# Interface edits to a minibinder against the TipAS antibiotic-recognition domain-containing protein

The target is the TipAS antibiotic-recognition domain-containing protein.

Target sequence: MGNSYEDECRRSLAEEQAKSLAGTNNWEHVDRERVHQDWDVLYREITAFLDGGCLPGDQQIQELVRRHFDIICRFYTPSREAYVGMSLFYAEDEAMRAFHDSYHPGLVEFLGAAIKVFAGQGSGFAPSAGAGASV

Starting binder sequence: GPDLREIRKRLKELLKALKRADRGGRYTRIAIRKAKRLLKRLDRAIAGENATPANIERLVDKNRNFAIYVLLMVNDPEALEAARKLYEAVMQ

The predicted pose of the binder on its target:
Amino acid sequence: MGNSYEDECRRSLAEEQAKSLAGTNNWEHVDRERVHQDWDVLYREITAFLDGGCLPGDQQIQELVRRHFDIICRFYTPSREAYVGMSLFYAEDEAMRAFHDSYHPGLVEFLGAAIKVFAGQGSGFAPSAGAGASV
Amino acid sequence: GPDLREIRKRLKELLKALKRADRGGRYTRIAIRKAKRLLKRLDRAIAGENATPANIERLVDKNRNFAIYVLLMVNDPEALEAARKLYEAVMQ
Repeated sequence: MGNSYEDECRRSLAEEQAKSLAGTNNWEHVDRERVHQDWDVLYREITAFLDGGCLPGDQQIQELVRRHFDIICRFYTPSREAYVGMSLFYAEDEAMRAFHDSYHPGLVEFLGAAIKVFAGQGSGFAPSAGAGASV
Repeated sequence: GPDLREIRKRLKELLKALKRADRGGRYTRIAIRKAKRLLKRLDRAIAGENATPANIERLVDKNRNFAIYVLLMVNDPEALEAARKLYEAVMQ
């Protein structure tokens, strides 16, 4: 019963993770303490809007997703598909779900929906691995 | 294919590093719980329980994702190195 687009997104995430880990010596350049601080601030803001009844596609939510995307870009710039793959990763991985649930039980689903809207409209993504001529 | 015994060895090493790094932080405590559950599943799969190709692939994927979790969320050099070795074992 898998969704073929979702499977593509999972593959893109895995491939891009592998490439960036190899190319950056396991993300050694990332200031993880600062990333964690910025993630914490962001997720508290997102959950306040979620409790207020905002929808994933609302402009203020999409601005917060841009901030999430910018945090991810400190590691590497994902393709559109890999970024959607992160929403699947958060939902399907027990540790990532537990982390997100610690902020709010609806966060994974709300953020995942918001990521999908952002990926359909946003800019700043890396090209897909197979997009156009590959060299 | 995947060498479940090598993956288990690297996961055990990662768990030990996480326990040494544990100062009560949520990221590390989540990782410790996940590592323990994955070790149980690896032991069962090595013993032949539910060791279908599909279940083995799913278990390998969960170990890959766990290594990624640690590499994203845990700020301890020993744990990060152990996670790198687990990741390499999964990708072989």

All structures and binding effects here are computed predictions, and experiments might show otherwise.

## Trial 1: Y69→I

Y69→I, in binder helix 3, is computed to be neutral relative to the starting design, which remains the incumbent. Tyrosine rests against target A95 and M96, whereas isoleucine keeps M96 and exchanges A95 for F89. Binder Y27 loses target H36, and binder I68 loses target F89. The hydrophobic packing appears to be rearranged without net benefit.

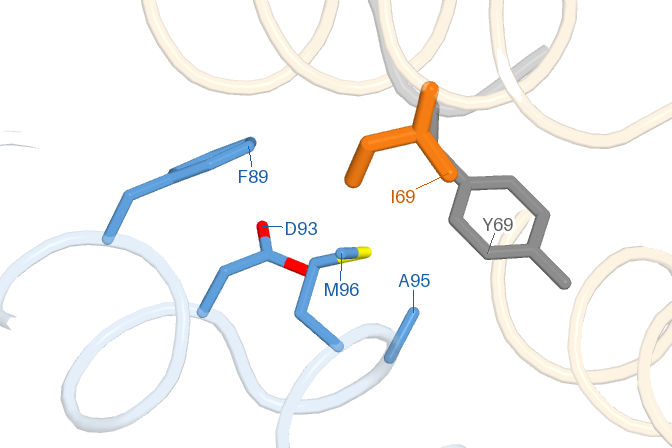
Y69→I is shown with the old side chain in gray, the new one in orange, and target F89, D93, A95 and M96 in blue. The close-ups each come from a single predicted structure, whose polar contacts are dashed; the text counts only contacts that most of the models share.

## Trial 2: L80→D

In binder helix 4, L80→D is computed to be unfavorable, so leucine stays. Its packing against target R32 gives way to a salt bridge, while binder R26 loses packing with target S102 and binder I30 with target A98 and F99. Arginine has a nonpolar stem as well as a charged tip, and pairing the charge may not repay the lost packing.

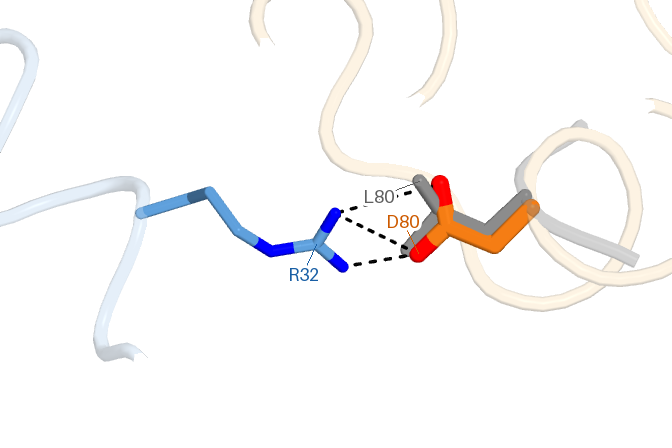
L80→D is shown beside target R32.

## Trial 3: M73→E

The helix 3 edit M73→E is computed to be strongly unfavorable and is dropped. Both residues make a backbone hydrogen bond to target H36 and touch target W39, but glutamate meets target M96 in place of F99. The likely cost is that of drawing a carboxylate out of water into largely nonpolar surroundings.

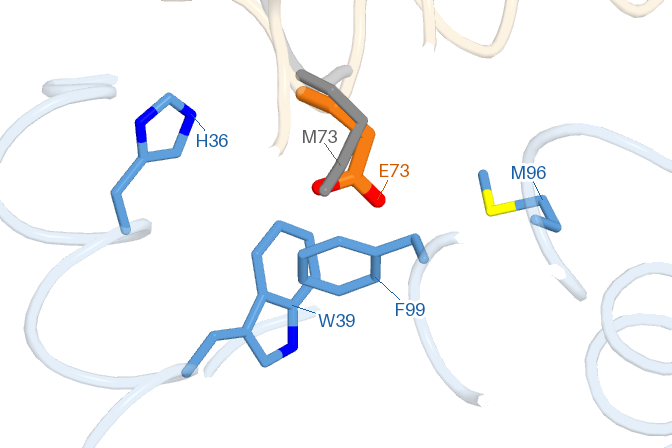
M73→E is shown with target H36, W39, M96 and F99.

## Trial 4: N65→F

N65→F, also in helix 3, is computed to be unfavorable, leaving the incumbent unchanged. Asparagine and phenylalanine both lie against target F89, so the ring brings no new partner. The contacts alone do not explain the penalty, though space here may be limited.

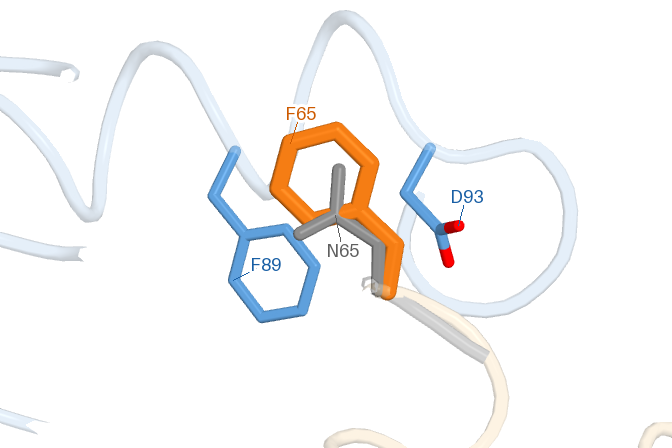
N65→F is shown near target F89 and D93.

## Trial 5: N65→G

At the same position, N65→G is computed to be favorable, and this variant becomes the incumbent. Glycine gives up the packing against target F89, only grazing that residue and D93. Elsewhere, binder R41 gains a salt bridge to target E94, binder K62 a hydrogen bond to the backbone of target E92, and binder R64 a hydrogen bond to target Q17. Removing the side chain plausibly lets the helices settle closer to the target.

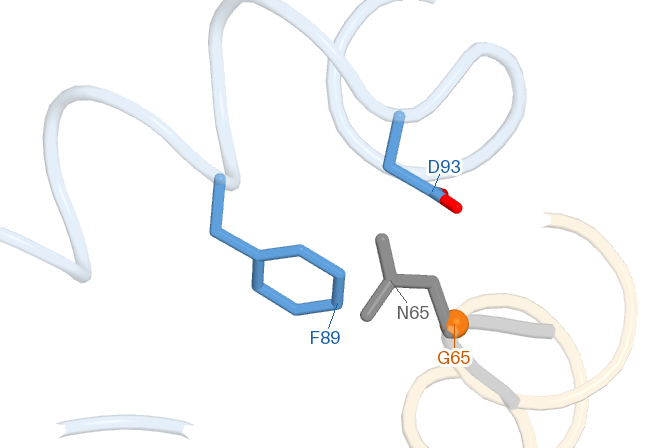
N65→G is shown near target F89 and D93.

## Trial 6: I30→S

Against the new incumbent, I30→S in helix 2 is computed to be unfavorable and is not kept. Isoleucine covers target A95, A98 and F99, but serine makes no lasting contact. Packing also disappears between binder R26 and target S102, and between binder K34 and target E94 and A95. Serine seems too short and polar to hold the helix against this hydrophobic patch.

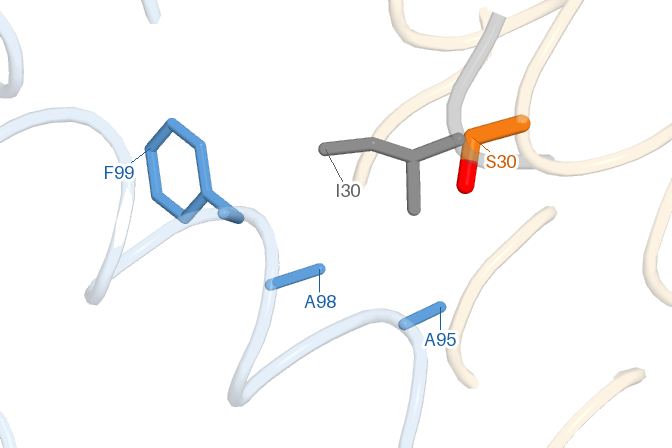
I30→S is shown with target A95, A98 and F99.

## Trial 7: L71→V

L71→V, in helix 3, is computed to be strongly unfavorable, and leucine is retained. Valine preserves the contact with target W27 and the backbone hydrogen bond to target R32, but no longer reaches target L21. Binder R64 loses its hydrogen bond to target Q17, and binder R26 and M73 lose packing with target S102 and M96, respectively. Leucine's reach may help seat the whole interface, and valine's β-branching is also less suited to a helix.

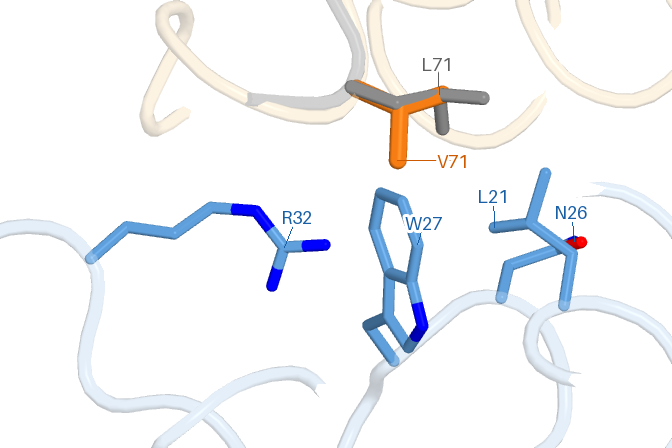
L71→V is shown with target L21, N26, W27 and R32.

## Trial 8: K34→E

The charge reversal K34→E, in helix 2, is computed to be favorable and joins G65 in the incumbent. Glutamate lies against target E94 and A95 as lysine does. However, the salt bridges from binder K34 and R41 to target E94 are lost, as is the backbone hydrogen bond from binder L72 to target H36. These changes do not explain the gain, although they suggest that the salt bridges are dispensable.

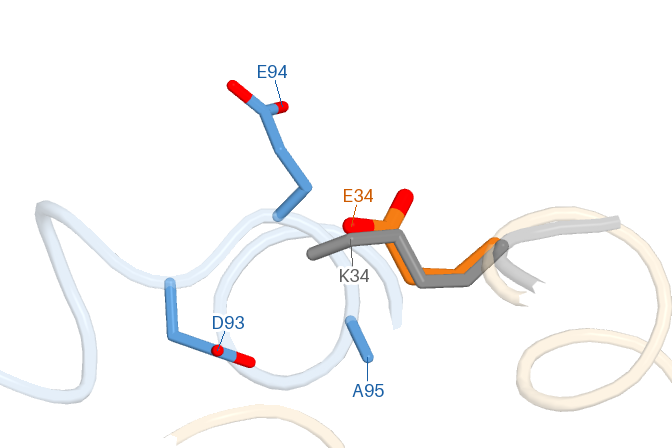
K34→E is shown with target D93, E94 and A95.

## Trial 9: R26→T

Earlier in helix 2, R26→T is computed to be neutral, so the incumbent stands. Arginine lies along target F99 and Y103 and hydrogen-bonds to S102 and Y103, while threonine merely brushes S102. Binder L72 regains its backbone hydrogen bond to target H36. That may compensate, or arginine's contacts may contribute little overall.

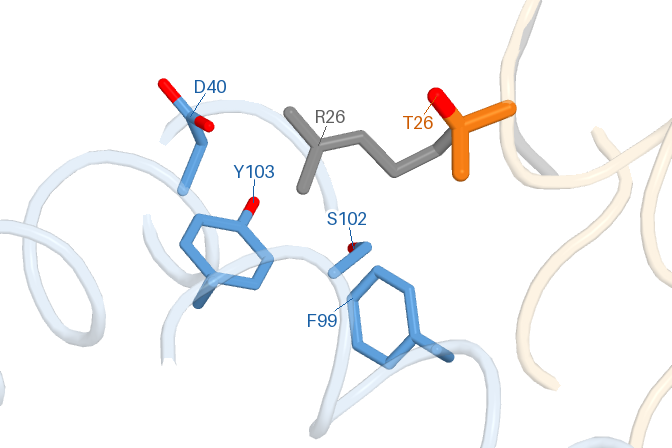
R26→T is shown with target D40, F99, S102 and Y103.

## Trial 10: M73→L

M73→L is computed to make little difference, and methionine stays in helix 3. Leucine reproduces the backbone hydrogen bond to target H36 and the packing with target W39, M96 and F99. Taken with the glutamate result, this suggests that the site needs nonpolar bulk more than methionine specifically.

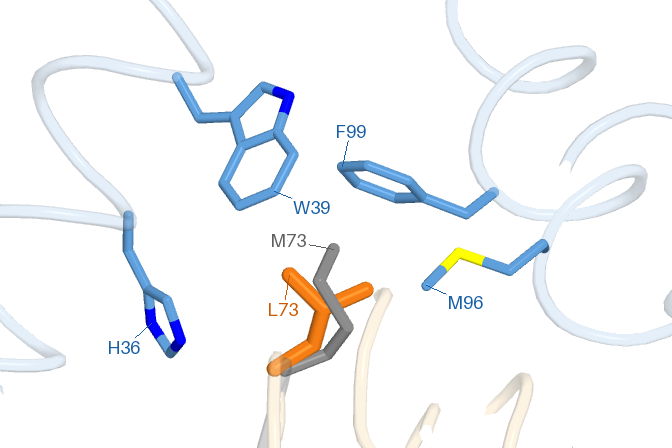
M73→L is shown with target H36, W39, M96 and F99.

## Trial 11: K62→H

In helix 3, K62→H is computed to be neutral and is not carried forward. Lysine's hydrogen bond to the backbone of target E92 is replaced by a glancing contact with target D93. The bond probably adds little, as is common where water competes for polar groups.

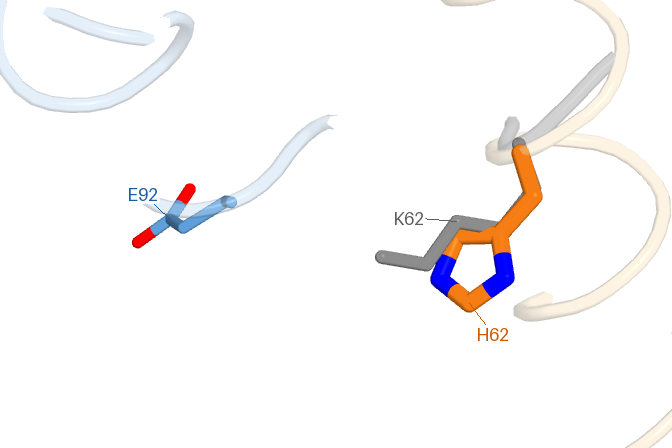
K62→H is shown beside target E92.

## Trial 12: G65→S

The G65→S variant is computed to be on a par with the incumbent, which keeps glycine. Where glycine only skims the target, serine hydrogen-bonds to its D93. Binder L72 gains contact with target F89, while binder R64 loses its hydrogen bond to target Q17. A small side chain apparently fits, with gains and losses roughly balancing.

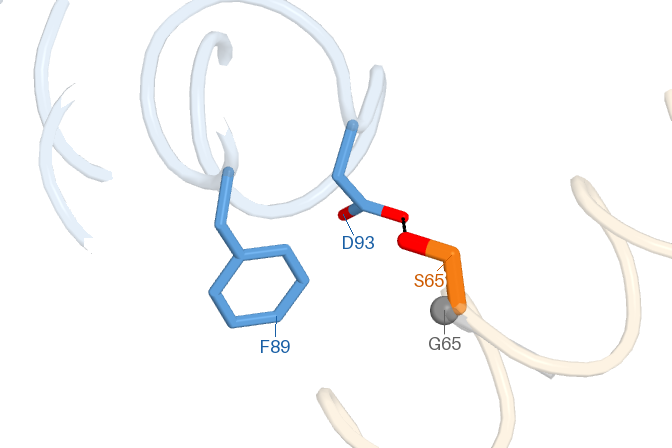
G65→S is shown near target F89 and D93.

## Trial 13: Y27→H

Y27→H, in helix 2, is computed to be neutral, and tyrosine remains. Histidine keeps the contact with target F99 but not with H36. The backbone hydrogen bond to target H36 passes from binder M73 to L72, and binder Y87 loses target A18. A smaller ring that still meets target F99 seems sufficient.

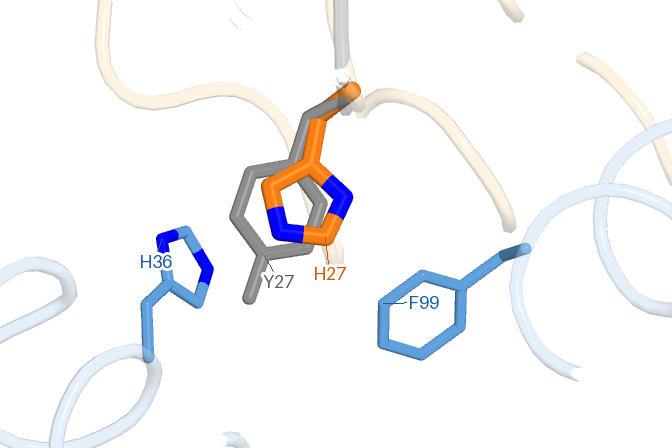
Y27→H is shown with target H36 and F99.

## Trial 14: G65→V

G65→V is computed to be strongly unfavorable and is discarded. Valine sits against target F89 and D93, which glycine scarcely reaches, but hydrogen bonds from binder R26 to target Y103 and from binder R64 to target Q17 disappear. A side chain that branches so near the helix 3 backbone may wedge the surfaces apart. Limited room would also account for the glycine, serine, asparagine and phenylalanine results.

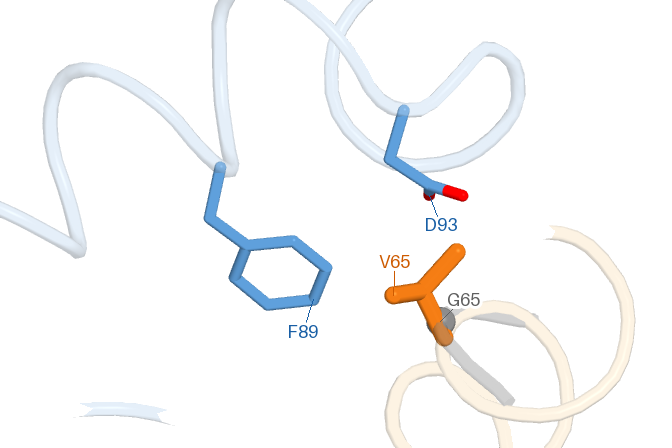
G65→V is shown near target F89 and D93.

## Trial 15: L72→E

The helix 3 edit L72→E is computed to be neutral, leaving the incumbent in place. Glutamate keeps leucine's contacts with target W27 and F75 but loses M96, and binder Y87 loses target A18. Its methylene groups may supply enough packing while the carboxylate stays within reach of water.

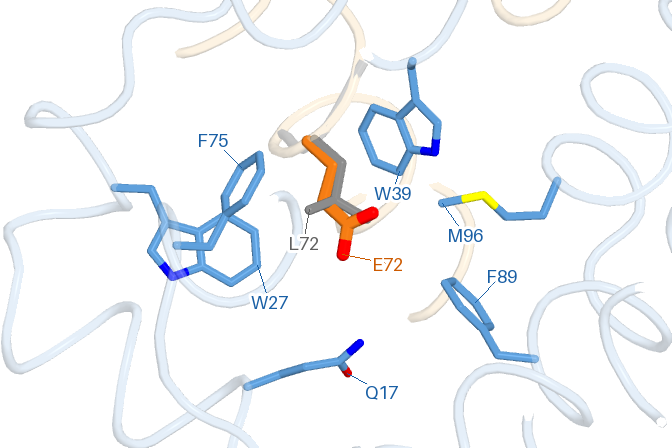
L72→E is shown with target Q17, W27, W39, F75, F89 and M96.

## Trial 16: L72→Y

L72→Y is computed to have no appreciable effect and is not adopted. Tyrosine meets target W27, F75 and M96, just as leucine does. The site appears roomy enough for a ring but offers no evident reward for it.

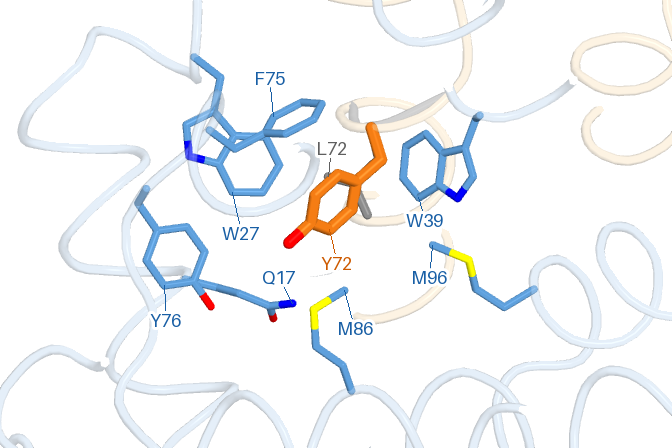
L72→Y is shown with target residues including W27, W39, F75 and M96.

## The design carrying N65→G and K34→E

The best design overall carries N65→G and K34→E. Together these edits are computed to be strongly favorable relative to the start, and the interface is predicted with confidence.

Final binder sequence: GPDLREIRKRLKELLKALKRADRGGRYTRIAIREAKRLLKRLDRAIAGENATPANIERLVDKNRGFAIYVLLMVNDPEALEAARKLYEAVMQ

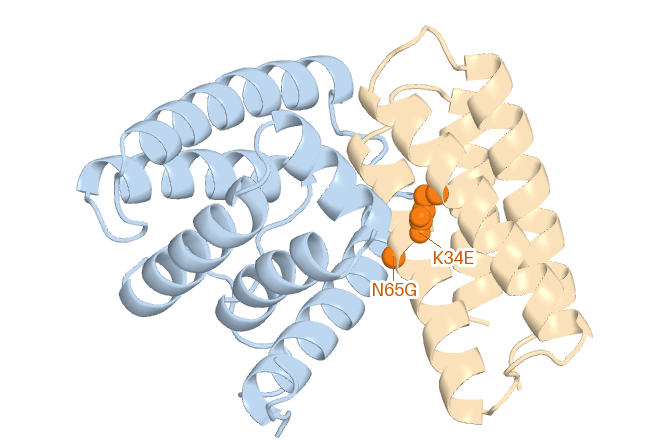
The final complex is shown with the target in pale blue, the binder in pale orange, and the edits N65→G and K34→E as orange spheres.

## What the predictions favor against this target

The predictions favor an interface carried by nonpolar side chains on binder helices 2 and 3. Binder I30 covers target A95, A98 and F99, binder L71 spans target L21 and W27, and methionine or leucine at position 73 meets target W39, M96 and F99. On helix 4, leucine at position 80 is preferred to aspartate against target R32. Binder position 65, facing target F89 and D93, is best kept as small as glycine or serine. At position 34, glutamate is favored over lysine despite the nearby acidic target residues, for reasons the contacts leave open.

Binder positions 26, 27, 62, 69 and 72 tolerate the substitutions tried. For predicted binding, the changes to avoid are a small polar residue at 30, a shorter β-branched one at 71, a carboxylate at 73 or 80, and bulk or especially β-branching at 65. A modelled salt bridge alone is a poor reason to choose a residue on this surface.